Mutating a minibinder against a Ycf48/Hcf136-like protein

The target is a photosynthesis system II assembly factor Ycf48/Hcf136-like domain-containing protein from Bacteroidales.

Target sequence: MPKLITCGNELIRINPAGNKIEYSVTAGRSWSTRYVGSSCGTFIDLLEYGRELIALTSKGVYYSVTQGRTWSSRYISTSFGEFQSLADGGRELLLQTSKGLYYSVTAGRSWSRRS

Starting binder: SEKELEKFFFKVLKKLAKEYGEEYGKIAKALKILFKEFGMKKFFKDLQKVTKELIKRYGLSEDKINEFIQKVFNEMRENGSEEDKKLLKRILNQ

The predicted pose of the binder on its target:
């Protein structure tokens, strides 16, 4: 299940119907489209990390410094098999894939196998 | 300051290269070269490009490059001054 993010007075989520980033200023009672995924691939998971939103997509790891309005690539790879989920481990990000569990102490800029 | 963080980064590369043997010594030397070419901000912000360039230029193992990078950043976080850690966090947008 992709994560629900709280960011200031907004909730932010992935809506897999239409591959969207959505936001709510009504505590989840209604949602508006913020971004429609296309060139970044299919959104899989989302979290807030430091001053950024970090997204896991079918292509890799993307980041936003505009609360999900624009996205830039951070780590693109086809060698991980299937991307599954992204987790905030505090001092590291954790990335579940079909080929194993990976970690990054560089906010997703480099990844090593944990197991 | 950036100059102090650079000095600390190179000190960490040297320390860890001594601890982990010849292949990591090669990785540390190559990282220093690319750091000087890219500059600090570009180097720390685009580590995937750094890794790809190390593989391309020197034939180094991607897995070992990535592992060494994690060790370097963990060392910097554990043993860096508060000023150096703050600057690193800012560069990484953390």
């Amino acid at each position: 299940m992709p994560k629900l993010i709280t960011c200031g007075n907004e909730l932010i989520r992935i809506n897999p119907a239409g591959n969207k980033i959505e936001y709510s200023v009504t505590a989840g009672r209604s949602w508006s489209t913020r971004y429609v995924g296309s060139s970044c691939g299919t959104f899989i998971d989302l979290l807030e990390y430091g001053r950024e939103l970090i997204a896991l997509t079918s292509k890799g790891v993307y980041y936003s410094v505009t609360q999900g309005r624009t996205w830039s690539s951070r780590y693109i790879s086809t060698s991980f098999g299937e991307f599954q989920s992204l987790a905030d481990g505090g001092r590291e990000l954790l990335l579940q894939t079909s080929k194993g569990l990976y970690y990054s102490v560089t906010a997703g800029r480099s990844w090593s196998r944990r197991s | 300051s950036e100059k102090e963080l650079e000095k600390f980064f190179f000190k960490v590369l040297k320390k860890l290269a001594k601890e982990y043997g010849e292949e990591y010594g090669k990785i540390a030397k190559a990282l220093k070269i690319l750091f000087k070419e890219f500059g600090m901000k570009k180097f720390f912000k685009d580590l995937q490009k750094v890794t790809k360039e190390l593989i391309k230029r020197y034939g180094l193992s991607e897995d070992k490059i990535n592992e060494f990078i994690q060790k370097v950043f963990n060392e910097m976080r554990e043993n860096g001054s508060e000023e150096d850690k703050k600057l690193l966090k800012r560069i990484l947008n953390q």

All structures and outcomes here are computed predictions, not measurements.

If Q70D and F73I were made in the binder, predicted binding would be severely compromised. Q70, in helix 5, lies against target Y103, V105 and S112 and hydrogen bonds to V105 and S110, while F73 rests on target T106. The variant has no reliable placement on the target. Aspartate is shorter and cannot donate hydrogen bonds as glutamine does, which may contribute.

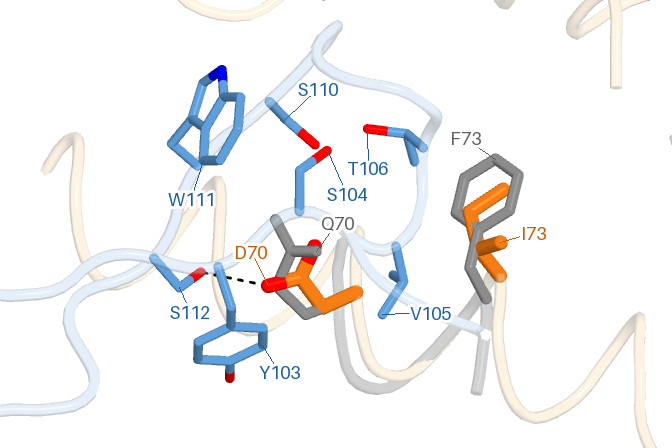
Q70D and F73I near target Y103, V105, T106 and S112, with old side chains gray, new ones orange and target residues blue. The close-ups each come from a single predicted structure, whose polar contacts are dashed; the description keeps to bonds found in a majority of the models.

L47I with R77E vs. the running best, still the starting design: predicted to be much weaker. Binder L47 in helix 4 leans on target T106 and R109. Binder R77 in helix 5 meets target R91 and hydrogen bonds to the V105 backbone. Glutamate might seem a natural partner for R91, yet no dependable complex emerges.

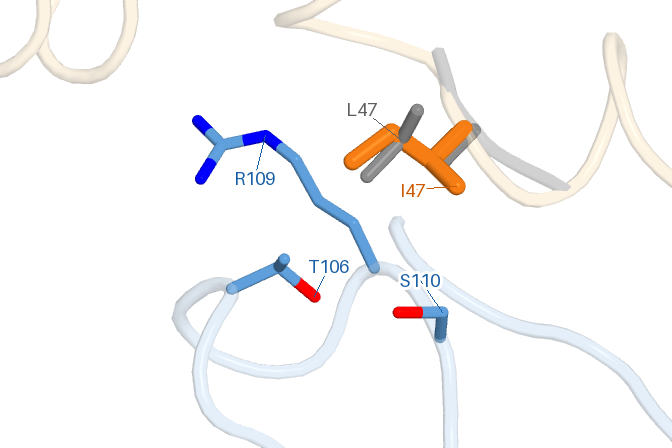
L47I overlaid on the earlier pose, beside target T106, R109 and S110.

The F44W and I69A variant shows far poorer predicted binding. Binder F44 in helix 3 only grazes target R109, and I69 in helix 5 brushes target T106 and S110. Such faint contacts don't explain why the docking becomes uncertain. Resizing two hydrophobic residues might disturb the binder's own core.

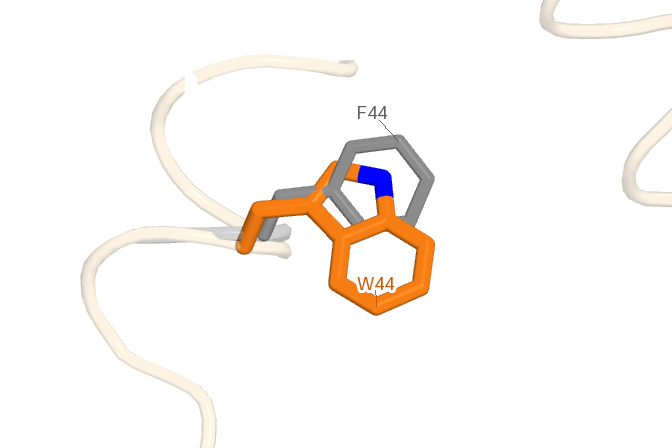
F44W overlaid on the earlier pose, with no target residue close enough to draw.

With N74S and L92M, modelled binding is badly compromised. Binder N74 in helix 5 sits against target V105, and L92 in helix 6 lies along target R109, hydrogen bonding to it through the backbone. Serine has less reach and methionine is more flexible, so either could loosen the fit, though the new contacts can't be trusted.

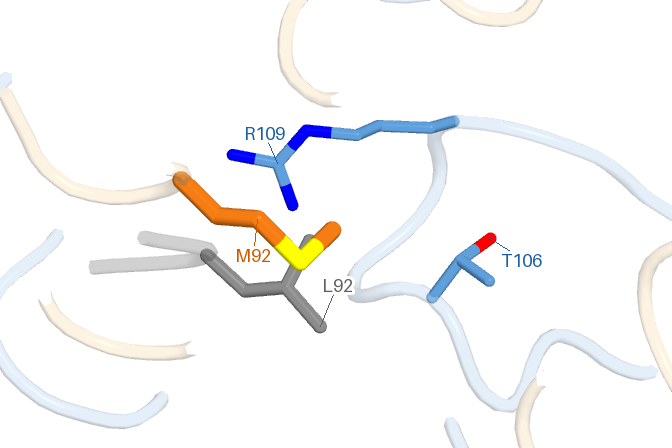
L92M beside target T106 and R109.

L47K with Q94K vs. the running best: much weaker in the prediction. The binder's terminal Q94 rests on target Y49, and L47 on target T106 and R109. The variant finds no settled position. Both lysines add positive charge near target arginines, R109 and R51, so repulsion is plausible, although it wouldn't explain the L47I variant.

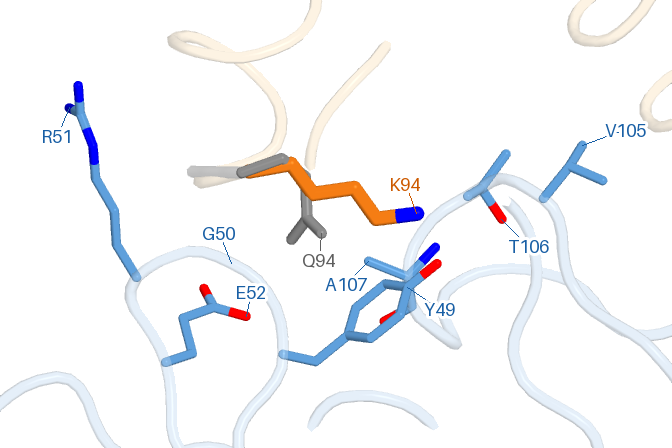
Q94K overlaid on the earlier pose, near target Y49, R51 and E52.

The F73A and R77Q variant shows much poorer computed binding, with no clear binding mode. Alanine removes the ring that covers target T106, and glutamine shortens the side chain reaching target R91 and V105. Less surface contact from helix 5 is a reasonable guess at the cause.

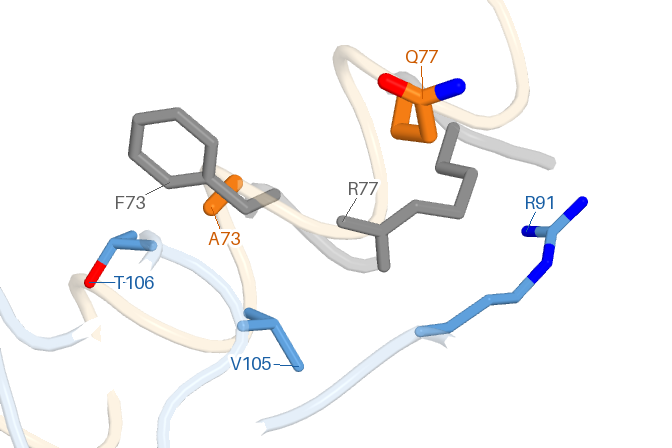
F73A and R77Q with target R91, V105 and T106.

If E62Q and E78D were made, predicted binding would drop sharply. Both are in binder helix 5, where E62 skims target Y75 and E78 forms a salt bridge with target R91. Aspartate keeps the charge but may fall short of R91. The variant's placement is too doubtful to check that.

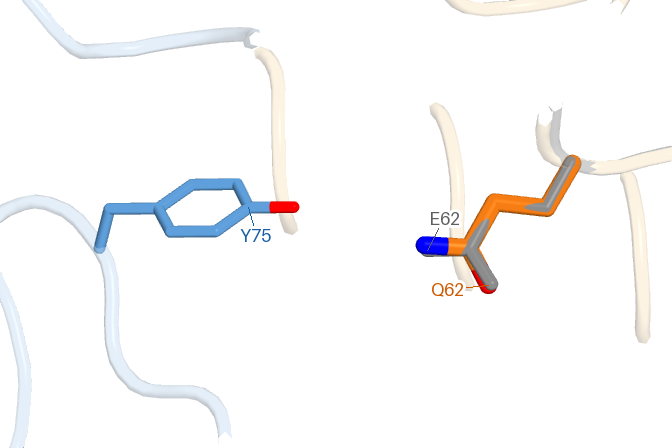
E62Q overlaid on the earlier pose, next to target Y75.

K45P with Q48R vs. the running best: expected to be far weaker. Binder K45 in helix 3 and Q48 in helix 4 both hydrogen bond to target R109 through their backbones. Q48 also lies on target Y75 and bonds to the I76 backbone. Proline constrains the chain and arginine adds bulk and charge, either of which could explain the lack of a credible complex.

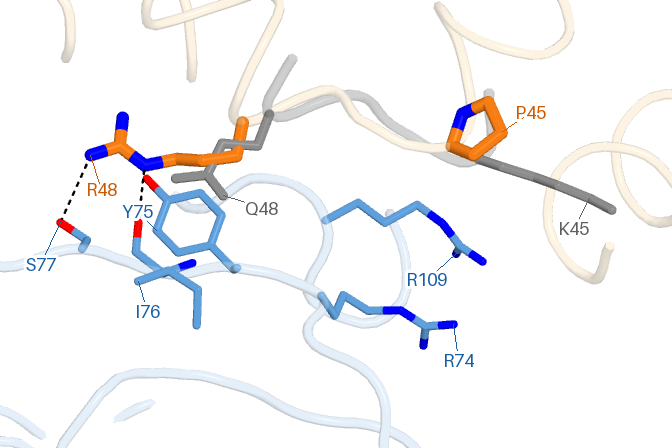
K45P and Q48R near target Y75, I76 and R109.

The N66F and L92E variant shows far poorer modelled binding and no trustworthy docking. Binder N66 in helix 5 touches target W111 and hydrogen bonds to its backbone, which a phenylalanine side chain cannot do. Glutamate at 92 could in principle pair with target R109, but it gives up leucine's nonpolar surface.

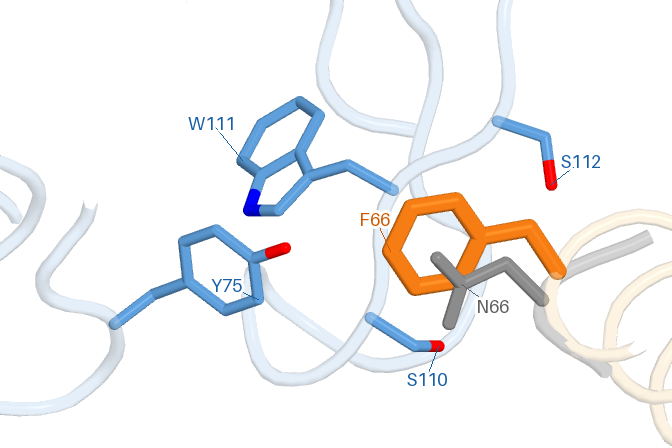
N66F overlaid on the earlier pose, near target Y75, W111 and S112.

Making E67D and R77I would severely compromise predicted binding. Binder E67 in helix 5 bonds to target S112 through its backbone, which aspartate could also do. Isoleucine lacks the length and polar tip R77 uses at target R91 and V105, making it the likelier suspect, but the variant's position is unresolved.

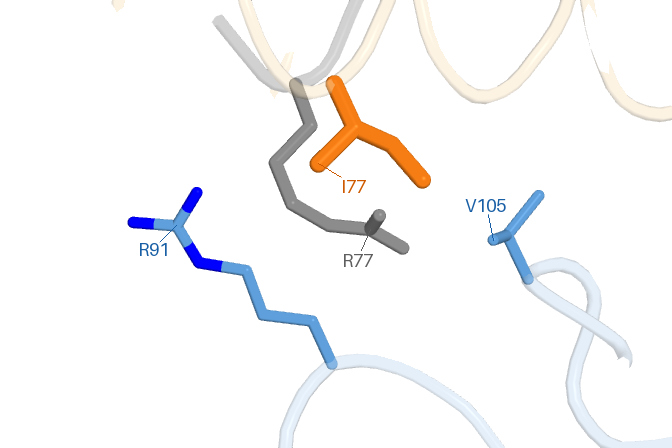
R77I beside target R91 and V105.

F73M with R77Q vs. the running best: predicted to be much weaker, again without a convincing complex. Methionine offers target T106 more hydrophobic surface than alanine, yet doesn't rescue the combination. Since both variants share R77Q, I can't tell whether binder position 73 needs its ring.

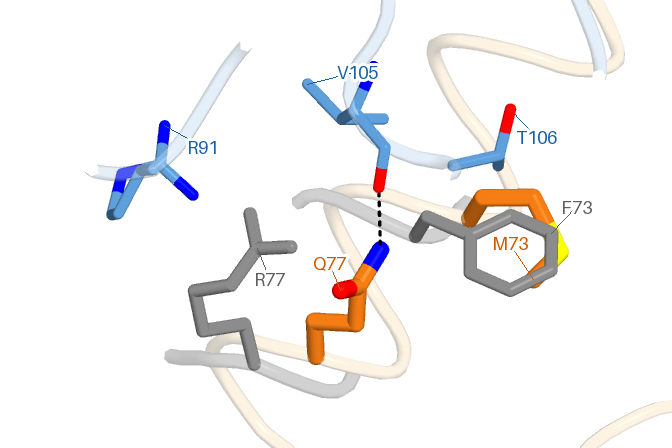
F73M and R77Q with target R91, V105 and T106.

The E62M and N74W variant shows much poorer predicted binding. Binder E62 has little contact with target Y75 to lose, while tryptophan at 74 may crowd target V105. The docking is too uncertain to confirm a clash, and crowding wouldn't account for the earlier N74S variant.

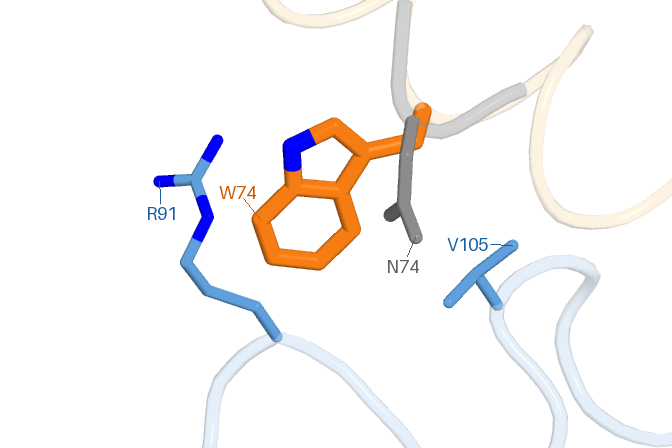
N74W near target R91 and V105.

If K45R and Q70H were made, predicted binding would be greatly improved. Binder R45 keeps the backbone hydrogen bond to target R109. H70 retains contact with target Y103, V105 and S112 and extends it to S104, S110 and W111. It keeps the hydrogen bonds to S110 and trades the one to V105 for one to S112, while binder N66 loses its bond to S112. Histidine's flat ring, able to donate and accept hydrogen bonds, seems to suit this mix of serines and aromatics, though its effect isn't isolated. Both mutations carry forward into the new running best.

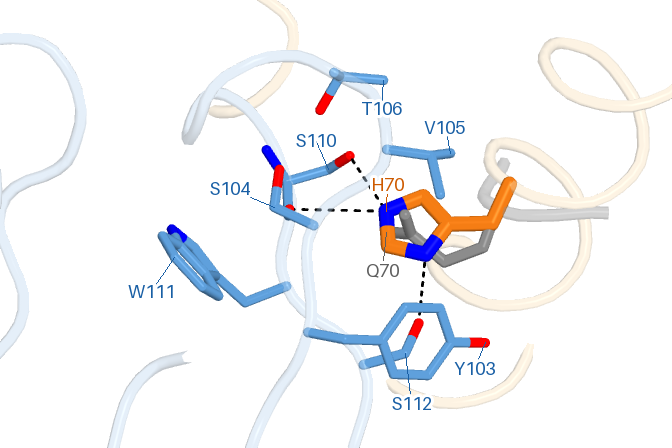
Q70H among target Y103, S104, V105, S110, W111 and S112.

R45K with R77Y vs. the running best: far weaker as modelled. Binder K45 keeps the backbone bond to target R109. In the running best, R77 lies against target R91 and bonds to its backbone despite their like charges. Y77 instead touches target V105 and bonds to that backbone. Losing the R91 contact may be the cost, but the reversion at 45 could contribute.

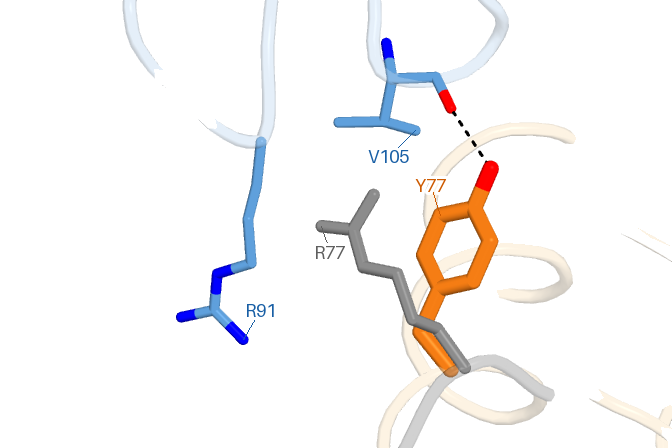
R77Y with target R91 and V105.

The R45Q and Q94V variant shows better predicted binding. Binder Q45 preserves the backbone bond to target R109. V94 leaves target Y49 and only brushes G50, R51 and A107, while binder R77 gains contact with target V105. That contact, or less positive charge near R109, may help, but neither mutation can be credited alone. This becomes the running best.

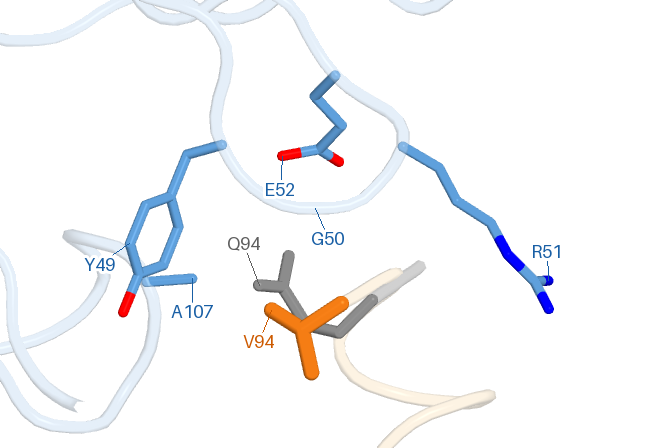
Q94V near target Y49, G50, R51 and A107.

With K52Q and E67M, predicted binding is compromised. Binder K52 in helix 4 just reaches target I76, whereas Q52 has no consistent contact. M67 grazes target S112 much as E67 now does. Binder R77 also loses its contact with target V105, which may matter more than these marginal differences. Neither mutation is kept.

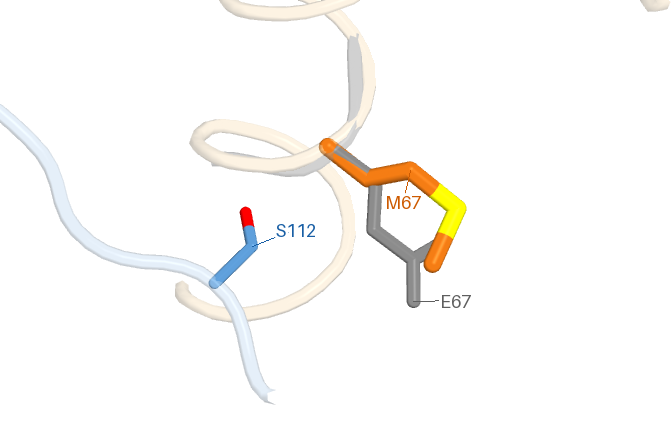
E67M beside target S112.

The best design overall carries K45Q, Q70H and Q94V. It has a confidently modelled interface and is predicted to bind far better than the start.

Final binder: SEKELEKFFFKVLKKLAKEYGEEYGKIAKALKILFKEFGMKKFFQDLQKVTKELIKRYGLSEDKINEFIHKVFNEMRENGSEEDKKLLKRILNV

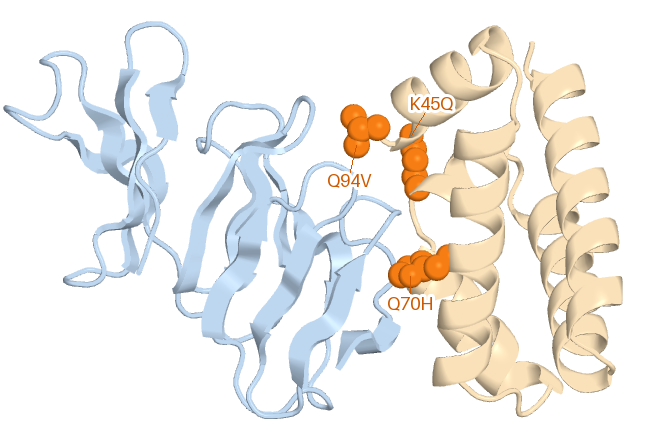
The final complex, with the target pale blue, the binder pale orange and the changed side chains as orange spheres.

The predictions favor a binder that covers the target from Y103 to S112, with histidine at 70 supplying both a ring and hydrogen bonds. Around it, they favor hydrophobic L47, F73 and L92 against target T106 and R109, and amides at 48 and 66 for the backbones of target I76 and W111. Target R91 is met by a long arginine at 77 and a glutamate at 78, and binder N93 bonds to target R51 and E52. Position 45 binds through its backbone and accommodates lysine, arginine or glutamine, while 94 can be a small hydrophobic residue.

The changes to avoid are replacing R77, shortening the side chains at 70 or 78, putting proline at 45 or charge at 47 or 92, and altering F44, I69 or N74. Each was tried only alongside another mutation, so these cautions are inferences from pairs.